# A nanobody against a Rhodobacterales DUF6455 domain-containing protein

Target sequence: MSEDAHRAYHEHLLGRMADVLGLDLDLEVDLTRLSRAQVERAVKRCMQCPDPSGCEIWLEEHGAGTDEAPQLCMNKALLEHLRDSY

Starting nanobody: EVQLVESGGGLVQPGGSLTLSCAASGFIFSILTFAWYRQAPGKKRELVAGILSNGTAVYMDSVKGRFTISRDNAKNSVYLQMNSLRAEDTAVYYCATRVWYYPSSGIPYQLELWGQGTLVTVSS

Predicted structure:
């Protein structure tokens, strides 16, 4: 998998995680609650995930939505902060 | 096929009210964030309001206190109540969301979905 494909895969995982938690990261940027630099750092954290396959399984199990990110998620603190700060 | 269809636009006098509706089909509506955008002649498209899956509404300063966004998950619909309308609110209004497309092979990718737009004209 190319570096671009590896990044795109994690952009997808991060985007799905946000959706499942009821967030839209592009909207957060439009609202200036999140910068593009912060999104870039979040993608890089996601690319360091030790268990992307476990993340996929978790996302399938929680596709209808949930209140809490899984403990393994490298972006758990960020995502839960964005949701909780509304 | 996944579609967003706006309705409710029309001609109204300054100070008047309109309700826009956005009907969605073909996806899991309840977990998605929806937004209304508008585009006036000669201007770039701008965000008006957004609504998160849990019903939290957000507004740009130009419409706060005058516009209310809401959603009805049972009807797969998003609404924009527009009160105290002004001439500068004249625009084509679009409902939008972002969904992930899962091709039979390859990496999923994000699609921006837009309705066809509904014209709101505020004129004396």
């Amino acid at each position: 998998m190319s570096e671009d494909a590896h990044r795109a895969y994690h952009e997808h995982l991060l985007g799905r995680m946000a959706d499942v938690l009821g967030l839209d990261l592009d909207l957060e940027v439009d609202l200036t609650r999140l910068s593009r630099a912060q999104v870039e750092r979040a993608v890089k954290r996601c690319m360091q995930c030790p268990d992307p396959s476990g993340c996929e399984i978790w996302l399938e199990e929680h596709g209808a939505g949930t209140d809490e990110a899984p403990q393994l998620c490298m972006n758990k603190a960020l995502l839960e902060h964005l949701r909780d700060s509304y | 096929e996944v579609q967003l269809v706006e309705s409710g636009g029309g001609l109204v006098q300054p100070g008047g009210s309109l309700t826009l509706s956005c009907a969605a089909s073909g996806f899991i509506f309840s977990i998605l964030t929806f937004a209304w955008y508008r585009q006036a002649p000669g201007k770039k498209r701008e965000l008006v309001a957004g609504i998160l899956s849990n019903g939290t509404a957000v507004y740009m300063d130009s419409v706060k206190g005058r516009f209310t966004i809401s959603r009805d998950n049972a009807k797969n619909s998003v609404y924009l109540q527009m009160n105290s309308l002004r001439a500068e609110d004249t625009a084509v209004y679009y409902c939008a969301t972002r969904v992930w497309y899962y091709p039979s092979s390859g990496i999923p990718y994000q699609l921006e979905l837009w309705g066809q737009g509904t014209l709101v004209t505020v004129s004396s």

The site on the target includes a helical stretch from Ala5 to Val20, a loop carrying Asp24, and a helical patch of Asp26, Leu27, Asp30 and Leu31. The Gly63 to Gly65 loop and Tyr86 complete it. Numbering is sequential along each chain rather than by an antibody scheme.

All structures and binding outcomes here are computed, not measured. Each trial modifies the parent sequence, meaning the best design so far.

## CDR1 and the hydrophobic flanks

Trial 1 makes T33H in CDR1, where the threonine rests against target Asp24. The variant comes out far behind in the prediction. It has no reliable pose, so contacts cannot tell us why.

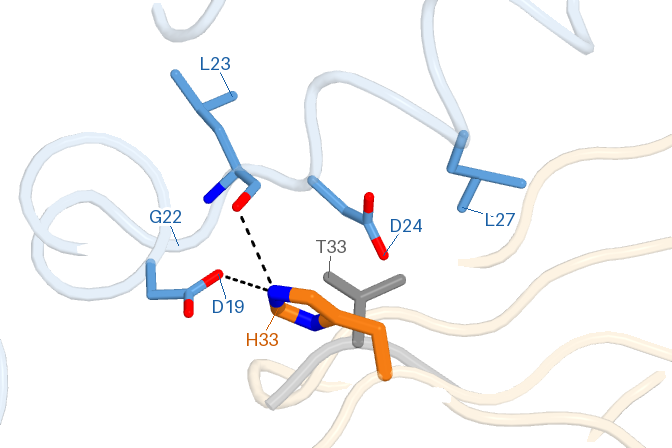
T33H beside target Asp19, Leu23 and Asp24, with the old side chain gray, the new one orange and target residues blue. Dashes in these pictures mark polar contacts in a single prediction; only those that persist from model to model count as bonds in the text.

Trial 2 combines S53D, V58L and I107L. Ser53 grazes target Gly22, Val58 lies against target Leu31 and Tyr86, and Ile107 covers target Ala5, Ala8 and Tyr9. This is a much poorer predicted binder. Its placement is uncertain, and no single substitution can be blamed.

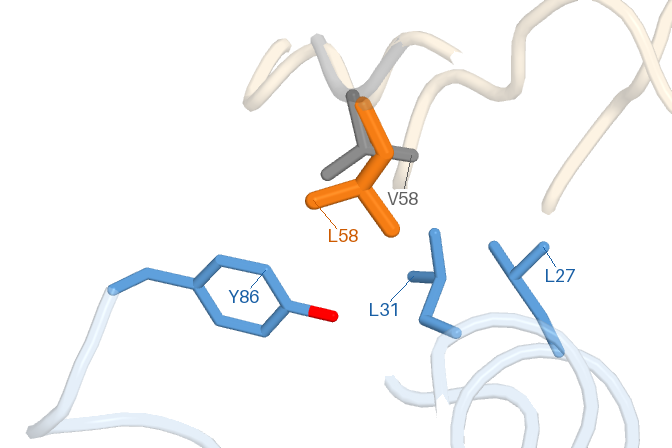
V58L laid onto the parent's pose, near target Leu27, Leu31 and Tyr86.

Trial 3 makes I107W, changing only the CDR3 contact with target Ala5, Ala8 and Tyr9. It is expected to hurt badly. No dependable pose emerges; the indole may be too large for this helical surface.

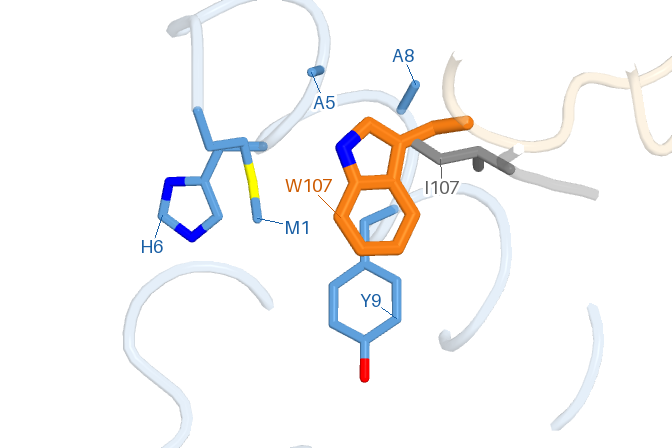
I107W beside target Ala5, Ala8 and Tyr9.

Trial 4, V58I, adds one carbon to the CDR2 valine touching target Leu31 and Tyr86. The prediction puts it far behind. Without a trustworthy pose, sensitivity to side-chain shape is only a guess.

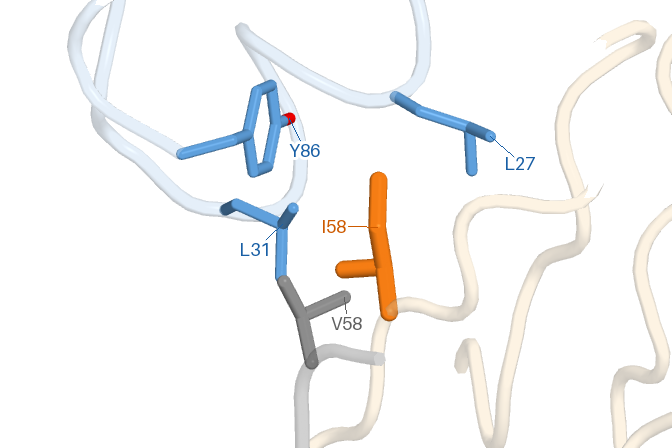
V58I with target Leu27, Leu31 and Tyr86.

Trial 5, T33S, removes a methyl group from the residue against target Asp24. The result is a far poorer predicted binder. The complex is again unresolved, though lost packing could contribute. The starting design remains the parent sequence.

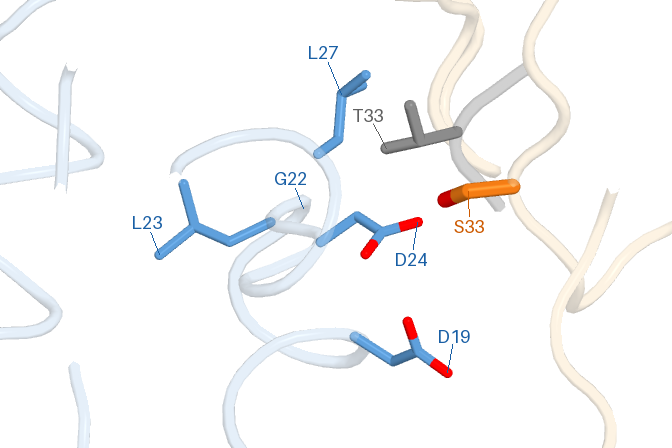
T33S near target Asp19, Asp24 and Leu27.

## Around the target's aspartates

Trial 6 combines T33H, Y102V and Q110K. Thr33 touches target Asp24; in CDR3, Tyr102 hydrogen-bonds to target His12 and Arg16, and Gln110 just reaches target Asp26. The trio comes out far ahead in the prediction and becomes the parent sequence.

His33 hydrogen-bonds to target Asp19 and the Leu23 backbone, and Lys110 forms a salt bridge with target Asp26. Val102 only grazes target His12, and binder Arg98 loses its bridge to target Asp24. Since T33H alone fell behind, the gain seems to require one or both CDR3 substitutions.

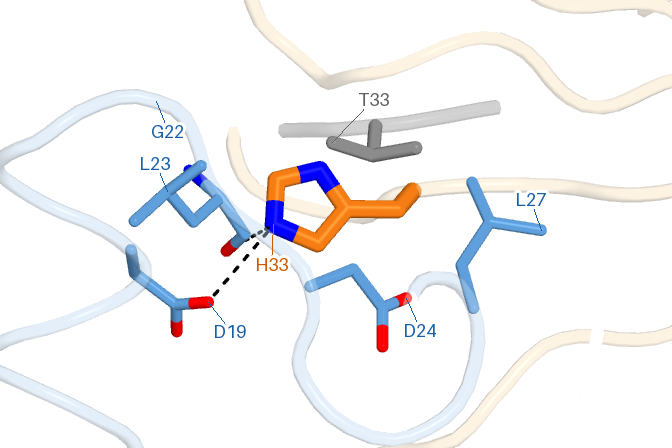
T33H among target Asp19, Leu23 and Asp24.

Trial 7 makes Y59I at a CDR2 tyrosine that brushes target Leu31. It is expected to hurt considerably. Ile59 has no lasting target contact, while binder Trp100 picks up target Gly15. Neither explains the drop; perhaps the tyrosine supports the nanobody's own structure.

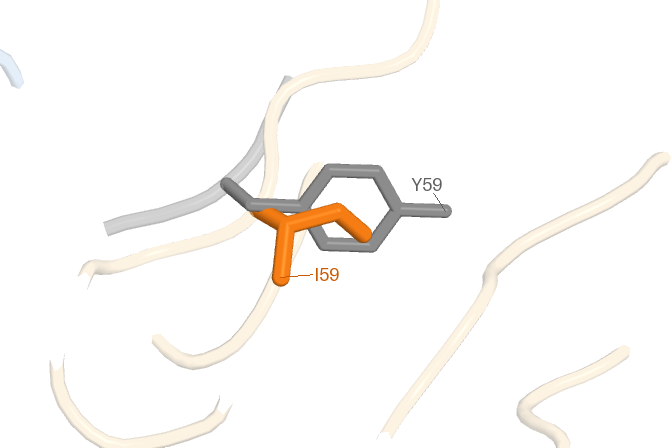
Y59I, with no target residue close enough to draw.

Trial 8 is L52F in CDR2, where the leucine lightly touches target Gly22, Asp24, Leu27 and Tyr86. It is a poorer predicted binder. The ring packs broadly, including against target Leu23, Glu28 and Leu31, but binder Arg98 trades target Asp26 for Asp30, and binder Lys110 gains target Asp24. The added bulk may disturb the charge network more than its packing repays.

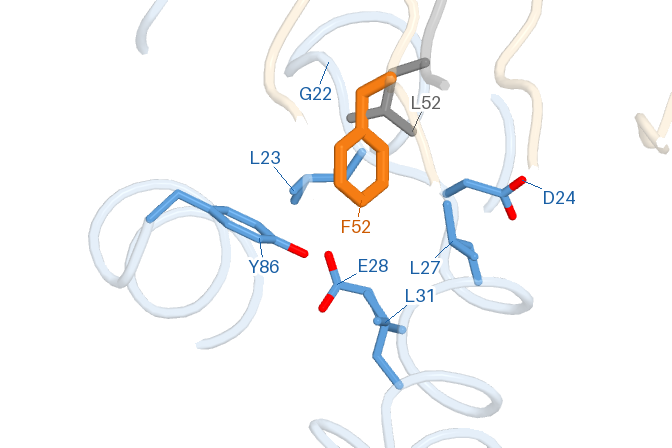
L52F with target Leu23, Asp24, Leu27, Leu31 and Tyr86.

Trial 9 makes W100Y, V102I and K110R. Trp100 lies on target Glu11 and His12, Val102 skims that histidine, and Lys110 pairs with target Asp26. The variant falls far behind in the prediction. Tyr100 now contacts target His12, Gly15 and Arg16, Ile102 meets His12, and Arg110 keeps the bridge. Binder Ile107 leaves target Ala5, suggesting that CDR3 sits less well along the helix.

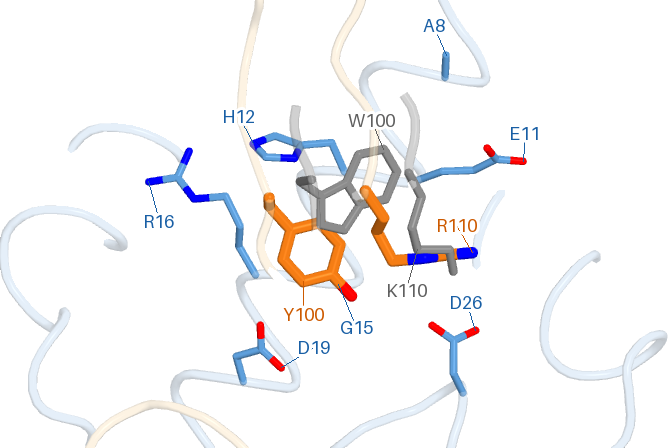
W100Y and K110R with target Glu11, His12, Arg16 and Asp26.

## CDR2 and the neighbouring polar contacts

Trial 10 makes V58R, where the valine sits against target Leu27, Leu31 and Tyr86. This is a much better predicted binder and is carried forward. Arg58 keeps those contacts and adds a hydrogen bond to target Tyr86. Its aliphatic stem probably does the valine's job while its tip supplies a polar interaction.

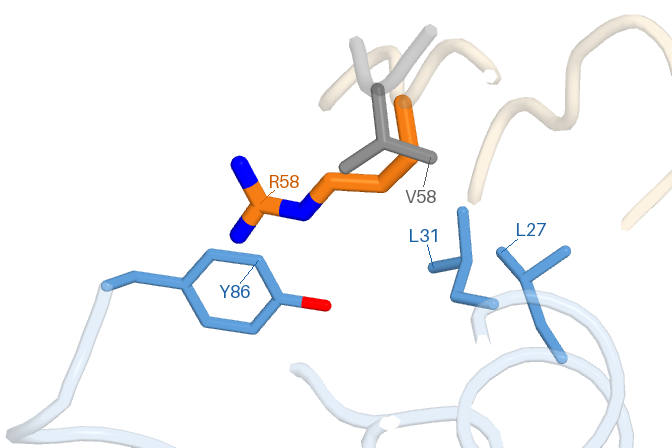
V58R against target Leu27, Leu31 and Tyr86.

Trial 11 brings H33N, N54R and S104P. His33 bonds to target Asp19 and touches Asp24, Asn54 grazes target Gly22, and Ser104 has no persistent target contact. Together they are expected to help, and all three enter the parent sequence.

Asn33 hydrogen-bonds to target Asp24. Arg54 forms a salt bridge with target Asp19 and bonds to the target backbone at Asp19, Gly63 and Ala64. Pro104 stays off the target, while binder Arg98 gains target Asp30 and binder Pro108 gains target Ala8. Arg54 is a plausible contributor, but its effect is not isolated.

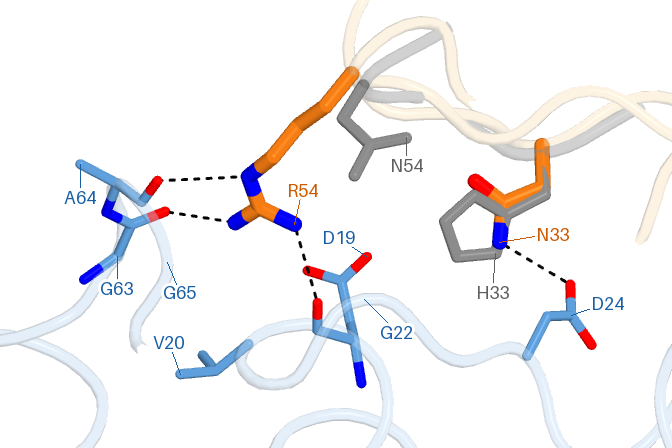
N54R and H33N with target Asp19, Asp24, Gly63 and Ala64.

Trial 12, K110Q, reverts the lysine paired with target Asp26. The prediction is about level, and the parent sequence keeps Lys110. Gln110 hardly reaches the aspartate, and binder Arg98 leaves target Asp30 and approaches target Arg36. The lysine's bridge appears dispensable in this background.

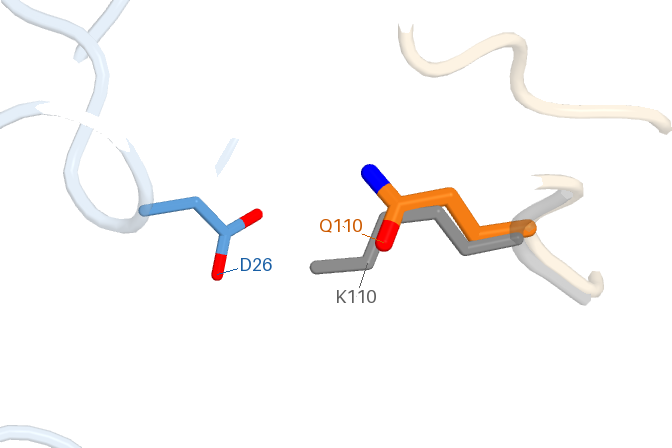
K110Q beside target Asp26.

Trial 13 makes N33Y at the asparagine bonded to target Asp24. It comes out far behind in the prediction. Tyr33 touches the aspartate without bonding, and binder Pro108 loses target Tyr9, although binder Ser53 gains a bond to target Asp19. The large ring may push the interface out of register.

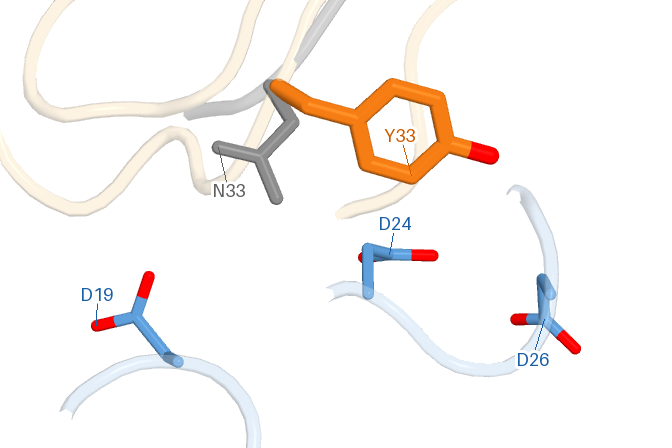
N33Y near target Asp19, Asp24 and Asp26.

Trial 14 combines N33T, R54N and R58L, replacing the partners of target Asp24, Asp19 and Tyr86, respectively. The set is expected to hurt greatly. Thr33 still bonds to target Asp24, but Asn54 merely brushes target Gly22, and Leu58 packs without a hydrogen bond. Losing the arginines' polar contacts is the likeliest cause.

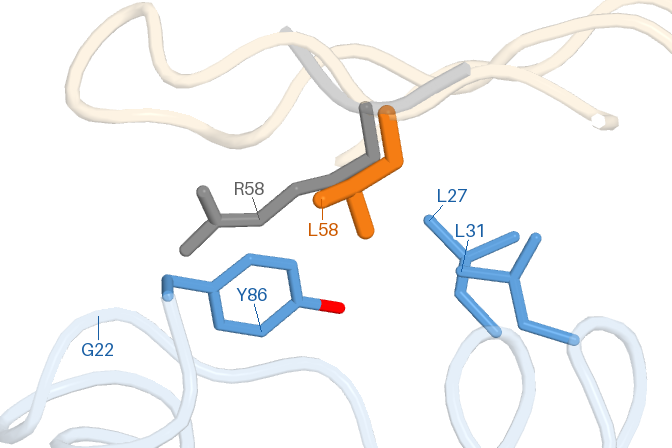
R58L with target Leu27, Leu31 and Tyr86.

Trial 15, R58M, changes only the arginine that lies across target Leu27 and Leu31 and bonds to Tyr86. It gives a poorer predicted binder. Met58 preserves the packing but lacks the hydrogen bond, which suggests that the polar tip matters.

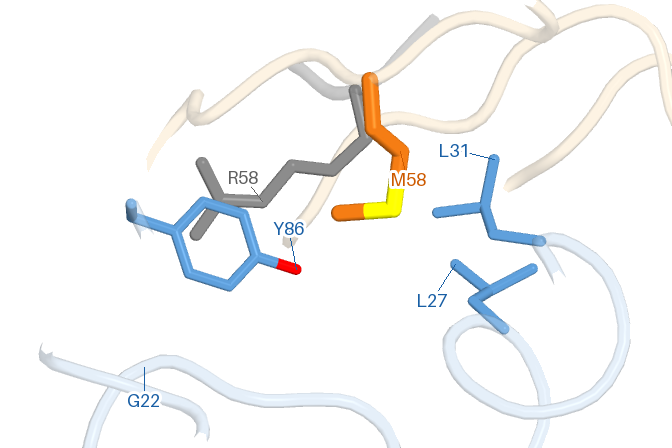
R58M beside target Leu27, Leu31 and Tyr86.

Trial 16 makes R54K, R58N and W100P. Arg54 engages target Asp19, Gly63 and Ala64, Arg58 the target's Tyr86 patch, and Trp100 target Glu11 and His12. The prediction places the variant far behind. No credible pose remains, so the effects of altering these three anchors cannot be separated.

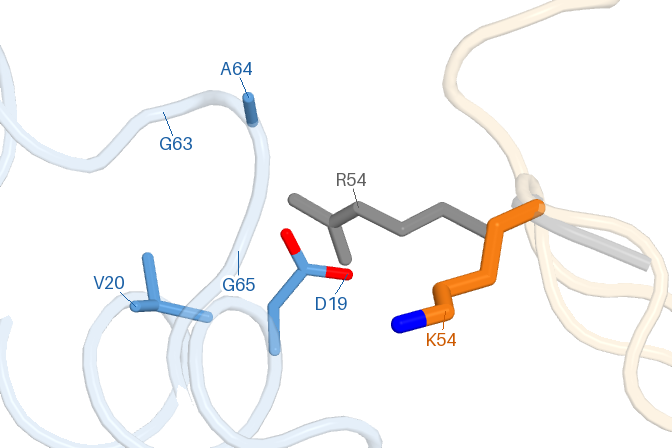
R54K laid onto the parent's pose, near target Asp19, Gly63 and Ala64.

Trial 17 combines R58F, R98S and V102T. Arg58 bonds to target Tyr86, Arg98 bridges target Asp26 and Asp30, and Val102 skims target His12. This is a much poorer predicted binder. The pose shifts: Phe58 only packs, Ser98 grazes target Asp24, and Thr102 has no stable contact. Binder Arg54 also loses target Asp19, so weakened charge pairing probably contributes, despite a new bridge from binder Lys110 to target Asp24.

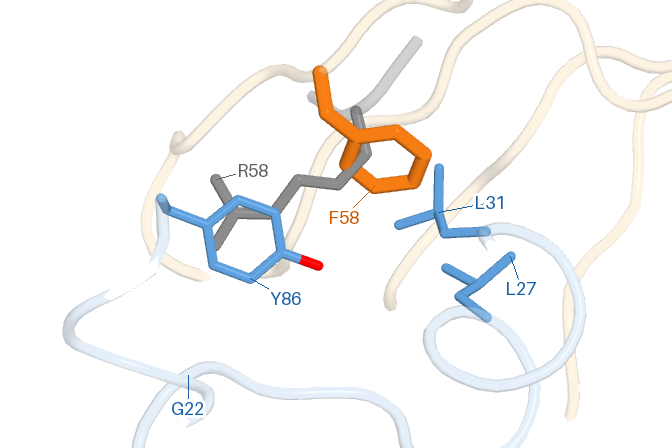
R58F near target Leu27, Leu31 and Tyr86.

Trial 18, N33E, replaces the amide bonded to target Asp24. It is expected to hurt. Glu33 puts a negative charge beside that aspartate, and repulsion likely outweighs a new bond from binder Arg58 to the target's Gly22 backbone.

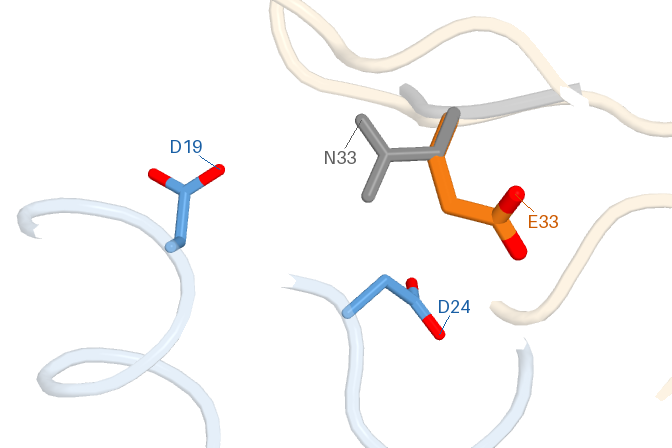
N33E with target Asp19 and Asp24.

## The whole interface

The best design is that of trial 11, which differs from the start by T33N, N54R, V58R, Y102V, S104P and Q110K. It is a far better predicted binder than the starting nanobody, with a confidently modelled interface.

Final sequence: EVQLVESGGGLVQPGGSLTLSCAASGFIFSILNFAWYRQAPGKKRELVAGILSRGTARYMDSVKGRFTISRDNAKNSVYLQMNSLRAEDTAVYYCATRVWYVPPSGIPYKLELWGQGTLVTVSS

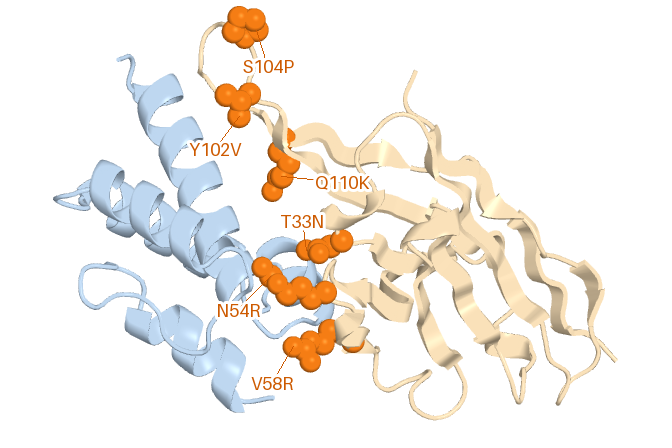
The final complex, with the target pale blue, the binder pale orange and side chains that differ from the start as orange spheres.

The predictions favor a binder that meets this target's aspartates with positive charges and hydrogen-bond donors: Arg54 at target Asp19, Arg98 at target Asp26 and Asp30, Tyr37 at target Asp30, and a compact, neutral Asn33 at target Asp24. The clearest single preference is binder Arg58, which combines packing over target Leu27 and Leu31 with a bond to target Tyr86. Binder Leu47 and Met60 add hydrophobic contact nearby, while binder Trp100, Ile107 and Pro108 cover the target's first helix. Position 110 accepts lysine or glutamine.

On the binder, the predictions argue against glutamate or tyrosine at 33, larger aromatics at 52 or 107, a purely hydrophobic residue at 58, and isoleucine in place of Tyr59. Preferences also depend on context, as histidine at 33 shows, and extra contact alone does not ensure better predicted binding.